# Reading substitutions in a minibinder against a RES domain-containing protein

## The starting design

The starting design is a helical minibinder of 85 residues, modelled against a bacterial RES domain-containing protein. Every structure and outcome described here is a computed prediction, and none has been tested in the laboratory.

Target sequence: MPAAYRIVKARHARAAFSGEGARLAGGRWSLPGDTVVYASASLALAAIETFVHLGESGLHLRFVHFRIEIPEGAAIERCTKPPPHWRAEPPRDESMRYGSRWLRSGRTAVLQGPSAIVPSESNYLLNPRHPDFRRIRIGRALPFVFDPRMWK

Starting binder sequence: GKKELEEIIKKLKEVKKLYKQKSKEADKKALKLVKESIKIITNAKKPDPEILALLYELAELIEDGLDYGKKVEFTIKIVKEKLAQ

Structure prediction before any mutation:
């Protein structure tokens, strides 16, 4: 039973699994307009994925994290051959369309793909509108604090 | 369209100018311009998803009191590249 982890700014905690942020702005693996939730295979990876966007001025922000349990019976689709430029910064249209095609297919509630930051490790996309999403167990919001030494 | 991208570039250049002032008042004005730019793109017939993503990221940086200088410069570069195609 794989676990996934999601870190969000505390002000977004109540809607952390709505997919609204990705629906508005898109993400590496989704187009704007598509509702999806991003998570990571480990809390440390989630922390790195969050930290790279904070810069030197992020010390004042407050975060929470969630543990996400994906039951063994829930199907997980895997991105084994990422599209061209999937690691580009900022994200490119090719990877956005890849994830959105999976999302619109409705085949699974979960897509596992490589992290652009640590490619040997995985991130997860969760479809909150898929019928199997209700089988995914979402833990309580717990405070998450970046170690201040990370800004050195 | 090209007219929308040109207007967005003008607004983002002003955001860059406001960023250099390093004040909360300038940041509030910058956020307003970024939100106006988002509105321009969302009202276009075929919004460019890469531009929209960059604008939302820029807005969130400003809202959270994070450094947005590199992001606004990069966003201008991308919008100019798309205008030139």
């Amino acid at each position: 039973m794989p676990a996934a982890y999601r870190i969000v700014k505390a002000r977004h905690a109540r809607a952390a699994f709505s997919g609204e942020g990705a629906r508005l702005a898109g993400g590496r693996w989704s187009l704007p307009g598509d509702t999806v939730v991003y998570a990571s295979a480990s809390l440390a990876l989630a922390a790195i994925e969050t930290f790279v966007h904070l810069g030197e001025s992020g010390l004042h922000l407050r975060f929470v994290h969630f543990r996400i349990e994906i039951p063994e019976g829930a199907a997980i689709e895997r991105c084994t051959k990422p599209p061209p430029h999937w690691r580009a910064e900022p994200p490119r249209d090719e990877s956005m369309r890849y994830g959105s095609r999976w999302l619109r297919s409705g085949r699974t509630a979960v897509l596992q793909g490589p992290s652009a930051i640590v490619p040997s490790e995985s991130n997860y996309l969760l479809n909150p509108r898929h019928p199997d999403f209700r089988r995914i167990r979402i833990g309580r919001a717990l405070p998450f604090v970046f170690d201040p030494r990370m800004w050195k | 369209g090209k007219k929308e991208l040109e207007e967005i570039i003008k607004k983002l250049k002003e955001v860059k100018k406001l960023y250099k002032q390093k004040s909360k008042e300038a940041d509030k004005k910058a956020l307003k311009l970024v939100k106006e730019s988002i509105k321009i793109i969302t009202n276009a017939k075929k919004p460019d998803p890469e531009i929209l993503a960059l604008l939302y990221e820029l807005a969130e940086l400003i809202e959270d009191g994070l450094d947005y200088g590199k992001k606004v410069e990069f966003t201008i570069k991308i919008v100019k590249e798309k205008l030139a195609q």

The binder lays its third helix across a site built mostly from target loops and helices. At one end, binder P49 rests against target L31 and P32, and binder L52 also meets P32. Binder E50 forms a salt bridge with target R92 and a hydrogen bond to the backbone of target D93. Farther along, binder Y56 lies against target L24 and A25, and the binder's acidic E60 and D64 pair with the target's basic K9 and R11.

In the loop that follows, binder L66 nestles among target L54, S57 and L61, while binder D67 makes a backbone hydrogen bond to target S57. Target P90 is met by binder L54 from helix 3 and binder F74 from helix 4.

Each trial makes a substitution in the binder and compares the variant with the reference, meaning the best design so far. The starting design is the first reference.

## Trial 1: L61E

L61E is predicted to bind worse than the reference. Binder L61, on helix 3, only grazes target H53, and with glutamate there the binder cannot be placed reliably on the target. So light a contact explains little, though a charged group may be costly where the interface partly shields it from water. Leucine stays.

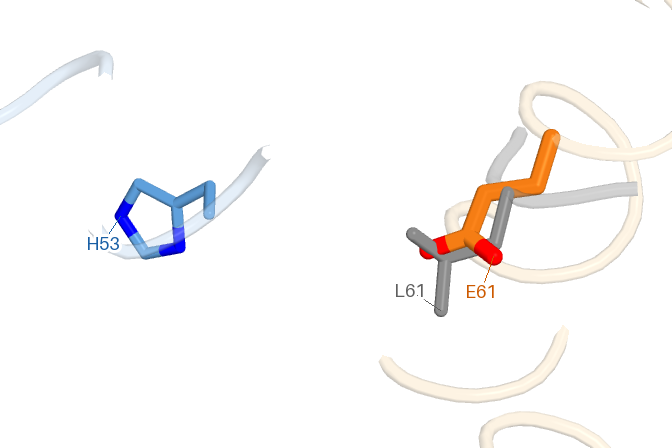
L61E beside target H53, with the old side chain in gray, the new one in orange and the target in blue. Only one of the repeated predictions is pictured each time, with dashes for its possible hydrogen bonds; a bond that most other predictions lack is treated as absent in the text.

## Trial 2: D64K

The calculation disfavors D64K. Binder D64, near the end of helix 3, lies against target K9 and L61, forms salt bridges with target K9 and R11, and makes a backbone hydrogen bond to target H60. The lysine variant has no dependable binding geometry. Losing the acid probably removes a useful attraction, and lysine would also bring positive charge to an already positive patch. The reference is unchanged.

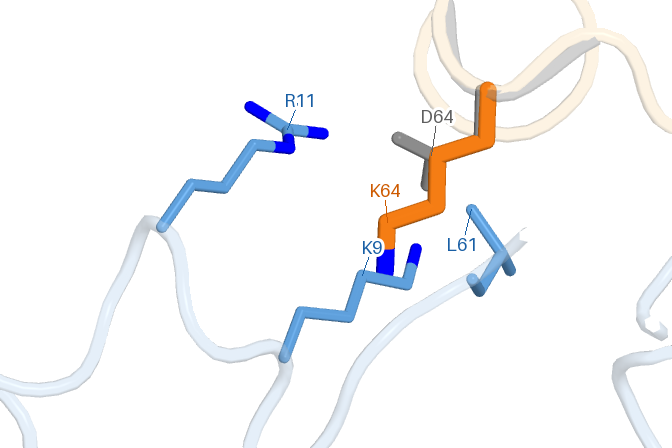
D64K overlaid on the reference pose, with target K9, R11 and L61.

## Trial 3: P49M

With P49M, the modelled interface deteriorates. Binder P49 sits against target L31 and P32, whereas methionine leaves the binder's position uncertain. Proline is compact, restricts the backbone and often suits the first turn of a helix. A long, flexible side chain may give up both that fit and that rigidity. The substitution is dropped.

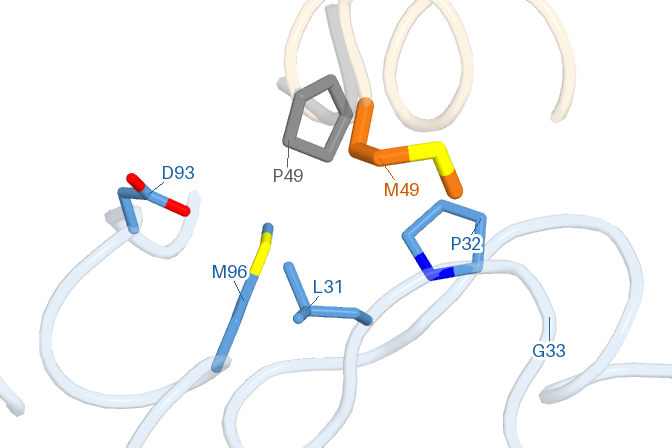
P49M overlaid on the reference pose, with target L31, P32, G33, D93 and M96.

## Trial 4: I78F

I78F is predicted to bind better. Binder I78, on helix 4, has no consistent contact with the target, but phenylalanine reaches target P90, joining binder L54 and F74. Aromatic faces stack well against proline rings, which plausibly accounts for the gain. The backbone hydrogen bond from binder D67 to target S57 disappears, so a favorable substitution need not preserve every contact. I78F is carried forward into the new reference.

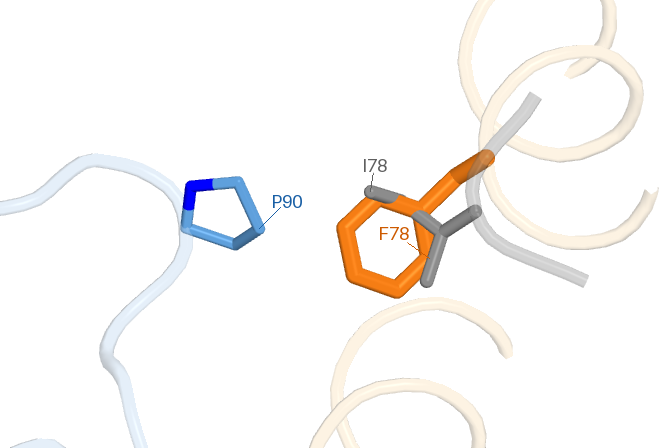
I78F with target P90.

## Trial 5: P49I

P49I is strongly disfavored by the calculation. In the current reference, binder P49 contacts target M96 as well as L31 and P32. With isoleucine, no trustworthy arrangement of the complex emerges. Methionine and isoleucine are both hydrophobic, so the position appears to depend on proline's shape or backbone constraint more than on nonpolar character alone. Proline is retained.

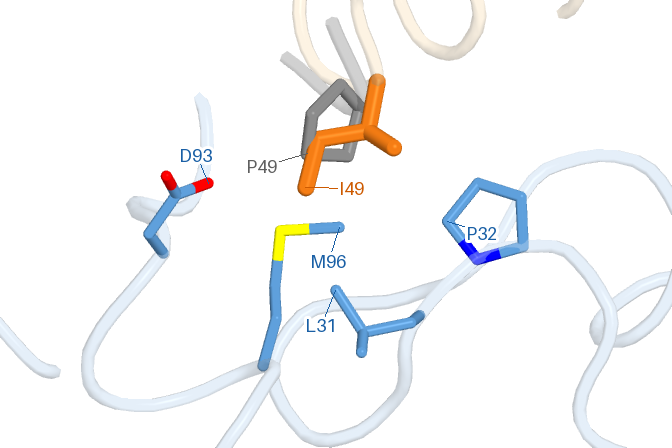
P49I with target L31, P32, D93 and M96.

## Trial 6: L61F

The modelled interface improves greatly with L61F. Where binder L61 brushes target H53, phenylalanine brushes both H53 and L54 of the target. Elsewhere, binder D67 regains its backbone hydrogen bond to target S57, binder E50 loses its salt bridge with target R92, and binder L66 loses contact with target L54.

A larger nonpolar side chain may fill this edge of the site better, but these light contacts do not explain the size of the gain. The reference now carries I78F+L61F.

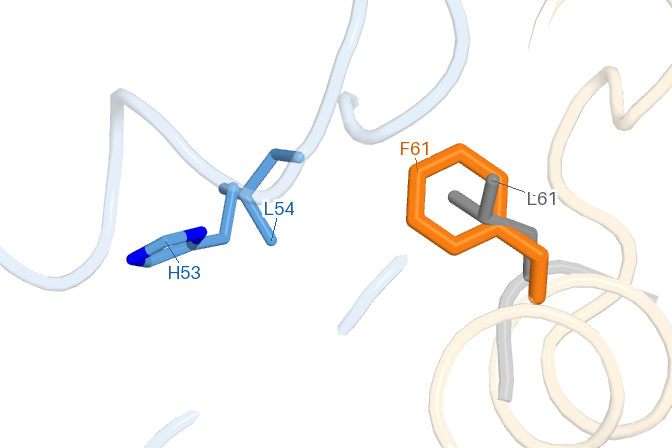
L61F with target H53 and L54.

## Trial 7: Y56K

Y56K is predicted to bind much worse. Binder Y56, in the middle of helix 3, covers target L24 and A25, and the lysine variant cannot be positioned with confidence. Those nonpolar target residues probably suit a broad aromatic ring better than a slender chain with a charged tip. The reference keeps tyrosine.

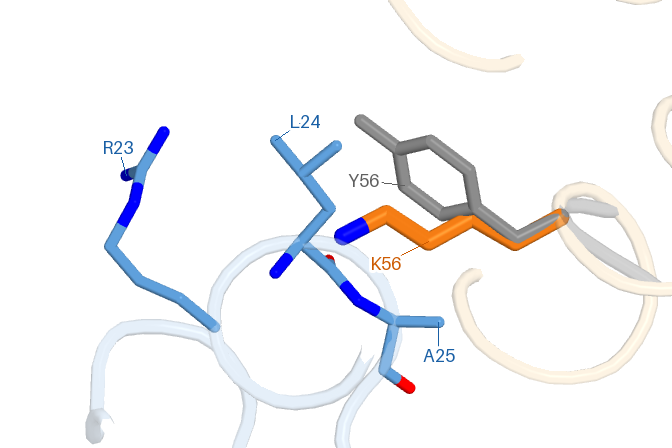
Y56K overlaid on the reference pose, with target R23, L24 and A25.

## Trial 8: E50D

With E50D, the modelled interface deteriorates sharply. Even without its salt bridge, binder E50 lies along target R92 and hydrogen-bonds to the backbone of target D93, close to that residue's own negative charge. Aspartate yields no reliable placement of the binder.

The charge is the same, but the side chain is one carbon shorter. It may fall short of the backbone while still being repelled by target D93, and aspartate is generally less comfortable within a helix. Glutamate stays.

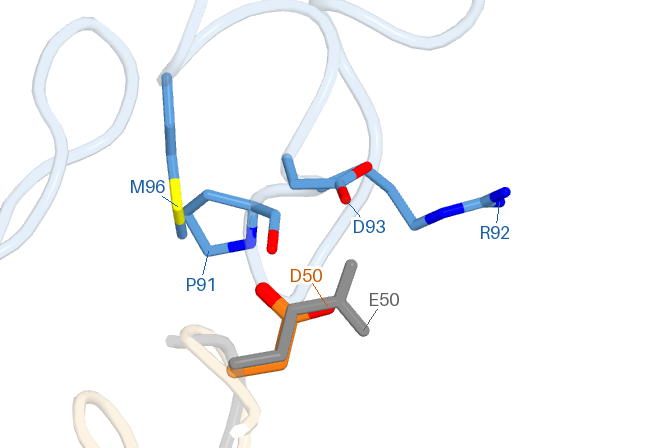
E50D overlaid on the reference pose, with target P91, R92, D93 and M96.

## Trial 9: L66D

The calculation heavily disfavors L66D. Binder L66, in the loop after helix 3, tucks against target S57 and L61. How the aspartate variant would sit is left unresolved. The likely cost is the exchange of a nonpolar contact for a small charged group that prefers water to a neighboring leucine. The variant is set aside.

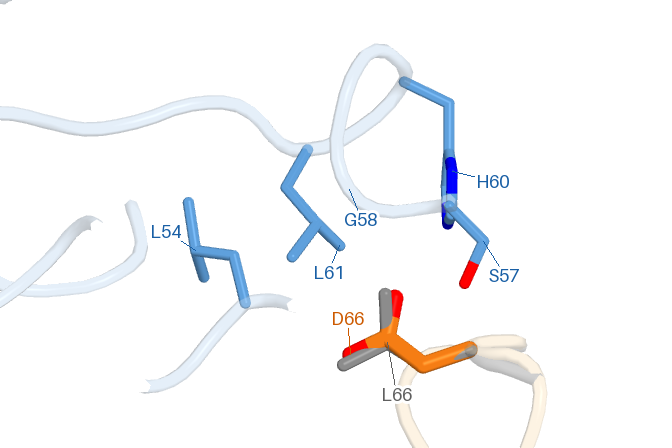
L66D overlaid on the reference pose, with target L54, S57, G58, H60 and L61.

## Trial 10: F74H

F74H is predicted to bind worse. Binder F74 presses against target P90 from helix 4, while histidine only skims it. Histidine is also aromatic, but its ring is smaller and more polar, and it probably covers the proline less effectively. Phenylalanine remains in the reference.

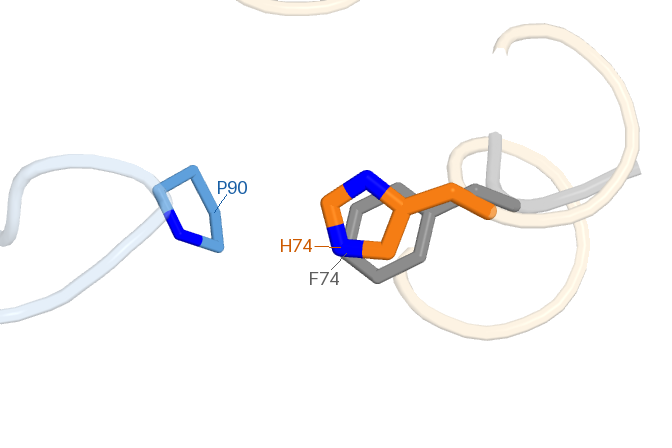
F74H with target P90.

## Trial 11: A53Y

A53Y is strongly favored by the calculation. Binder A53, on helix 3, scarcely reaches target A25, whereas tyrosine settles against target G26, G27 and P91. Glycines have no side chain and leave their backbone accessible to a flat ring, so tyrosine seems to occupy space that alanine leaves empty.

Binder E57 also gains a hydrogen bond to target H53, which may contribute. Binder E50 now lies near the like charge of target E94, apparently at a tolerable cost. The reference becomes I78F+L61F+A53Y.

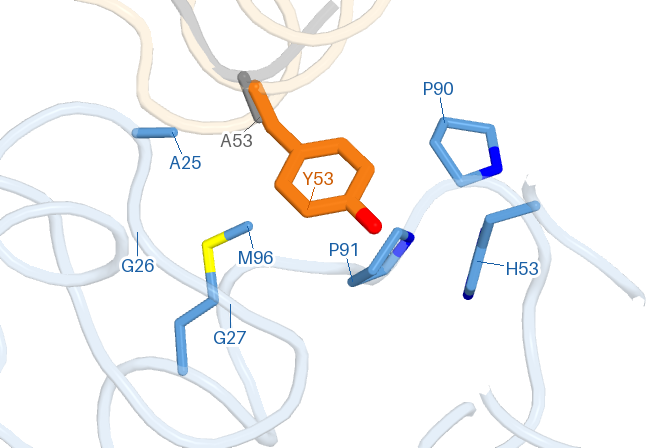
A53Y with target A25, G26, G27, H53, P90, P91 and M96.

## Trial 12: F61L

F61L is predicted to bind about as well as the reference. Binder F61 by now rests against target H53, and the restored leucine touches it only lightly. Binder E60 loses its salt bridge with target R11, while binder E50 is no longer close to target E94. These changes may offset each other.

The large advantage of phenylalanine in trial 6 is not seen once binder Y53 is present, suggesting that its value depends on the rest of the interface. The reference keeps F61.

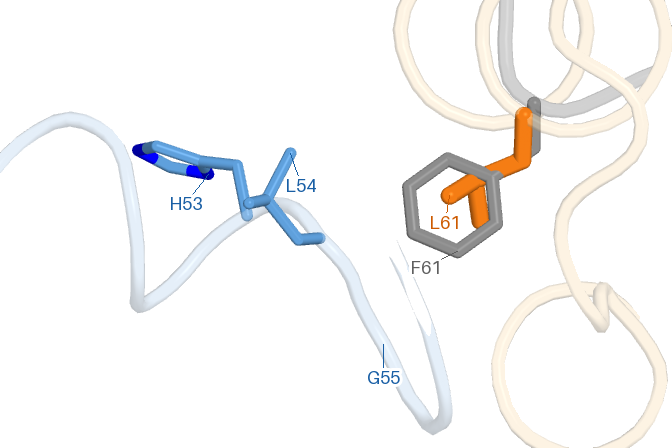
F61L with target H53, L54 and G55.

## Trial 13: D64V

The modelled interface deteriorates severely with D64V. In the reference, binder D64 still pairs with target K9 and R11 and contacts target H60 and L61. With valine, the binder finds no well-defined position. Valine cannot form salt bridges, and its branching next to the backbone suits helices poorly. As with D64K, the missing acid is a probable cause. Aspartate is kept.

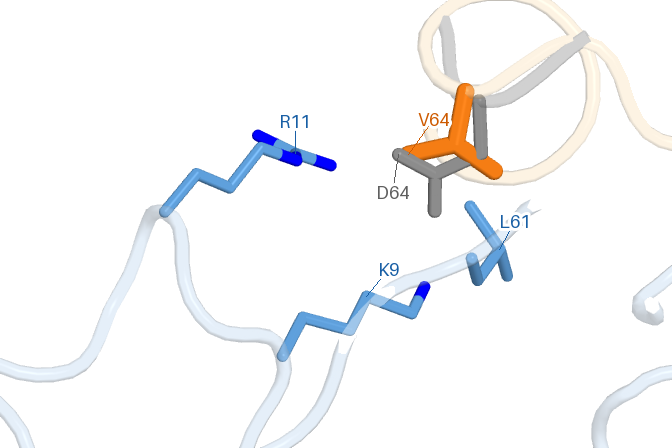
D64V overlaid on the reference pose, with target K9, R11 and L61.

## Trial 14: D64W

D64W is disfavored by the calculation. Tryptophan preserves the packing against target K9 and L61 and the backbone hydrogen bond to target H60, and it spreads onto target R11 and H12. However, the salt bridges of binder D64 are gone, as is the one between binder E60 and target R11. The extra packing may compensate in part, but charge pairing appears to matter more at this patch. The reference stands.

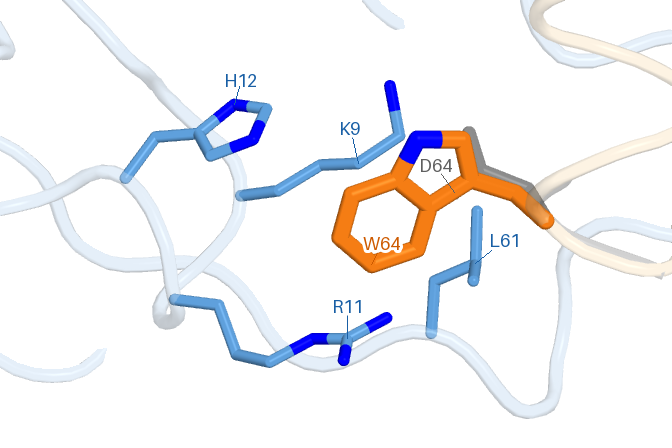
D64W with target K9, R11, H12 and L61.

## Trial 15: L54I

L54I leaves predicted binding essentially unchanged. Binder L54, on helix 3, lies against target P90, and isoleucine makes only glancing contact with it. Binder Y53 gains contact with target M96, while binder E60 loses its salt bridge with target R11 and binder L66 comes away from target S57. The gains and losses may roughly balance. The substitution is not carried forward.

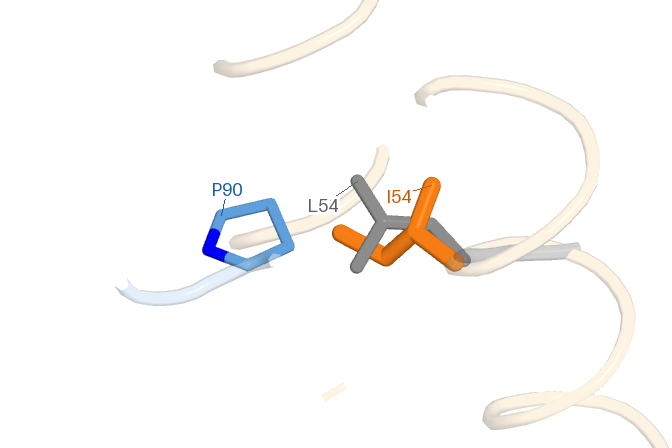
L54I with target P90.

## Trial 16: L54M

The calculation neither favors nor disfavors L54M. Methionine meets target P90 just as binder L54 does. Together with L54I, this suggests that the position accepts medium-sized nonpolar side chains of several shapes, perhaps because binder F74 and F78 also cover the proline. Leucine stays.

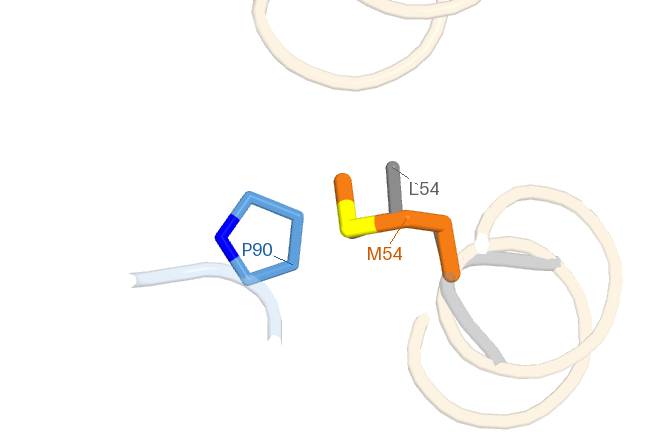
L54M with target P90.

## The final design: A53Y+L61F+I78F

The best design of the series carries A53Y+L61F+I78F. It is predicted to bind far better than the starting design, and its interface is modelled with confidence.

Final binder sequence: GKKELEEIIKKLKEVKKLYKQKSKEADKKALKLVKESIKIITNAKKPDPEILYLLYELAEFIEDGLDYGKKVEFTIKFVKEKLAQ

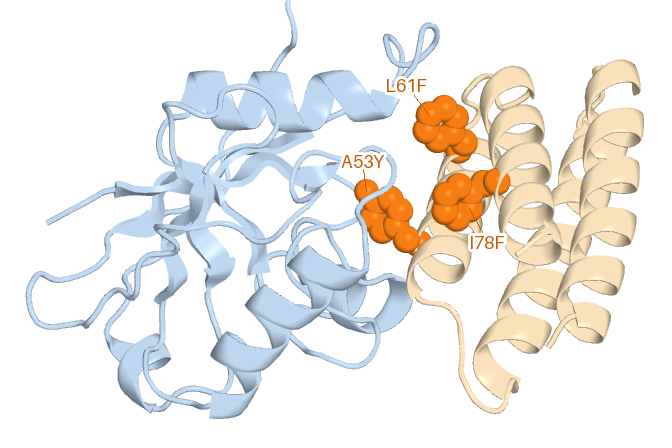
The whole final complex, with the target in pale blue, the binder in pale orange and the side chains of A53Y+L61F+I78F as orange spheres.

## What this target wants from a binder

The predictions favor aromatic rings over the target's prolines, glycines and small nonpolar patches. Binder Y53 covers target G26, G27 and P91, binder Y56 covers target L24 and A25, and binder F74 and F78 share target P90. Phenylalanine at binder position 61 is favored before Y53 is present, but leucine does about as well afterward. Binder position 54 accepts leucine, isoleucine or methionine.

Around these rings, the calculation favors well-placed acids and snug nonpolar contacts. Binder D64 faces target K9 and R11, as does binder E60, whose contribution is not tested separately. Binder position 50 appears to need the reach of glutamate toward target R92 and D93. Binder P49 and L66 supply nonpolar contacts at opposite ends of the site.

The predictions argue against removing the acid at binder position 64, shortening it at 50, or exchanging the proline at 49 for a larger hydrophobic residue. They also disfavor a smaller, more polar ring at 74 and the charged side chains tried at 56, 61 and 66. Added bulk is favored where it reaches uncovered target surface without replacing a side chain that forms salt bridges.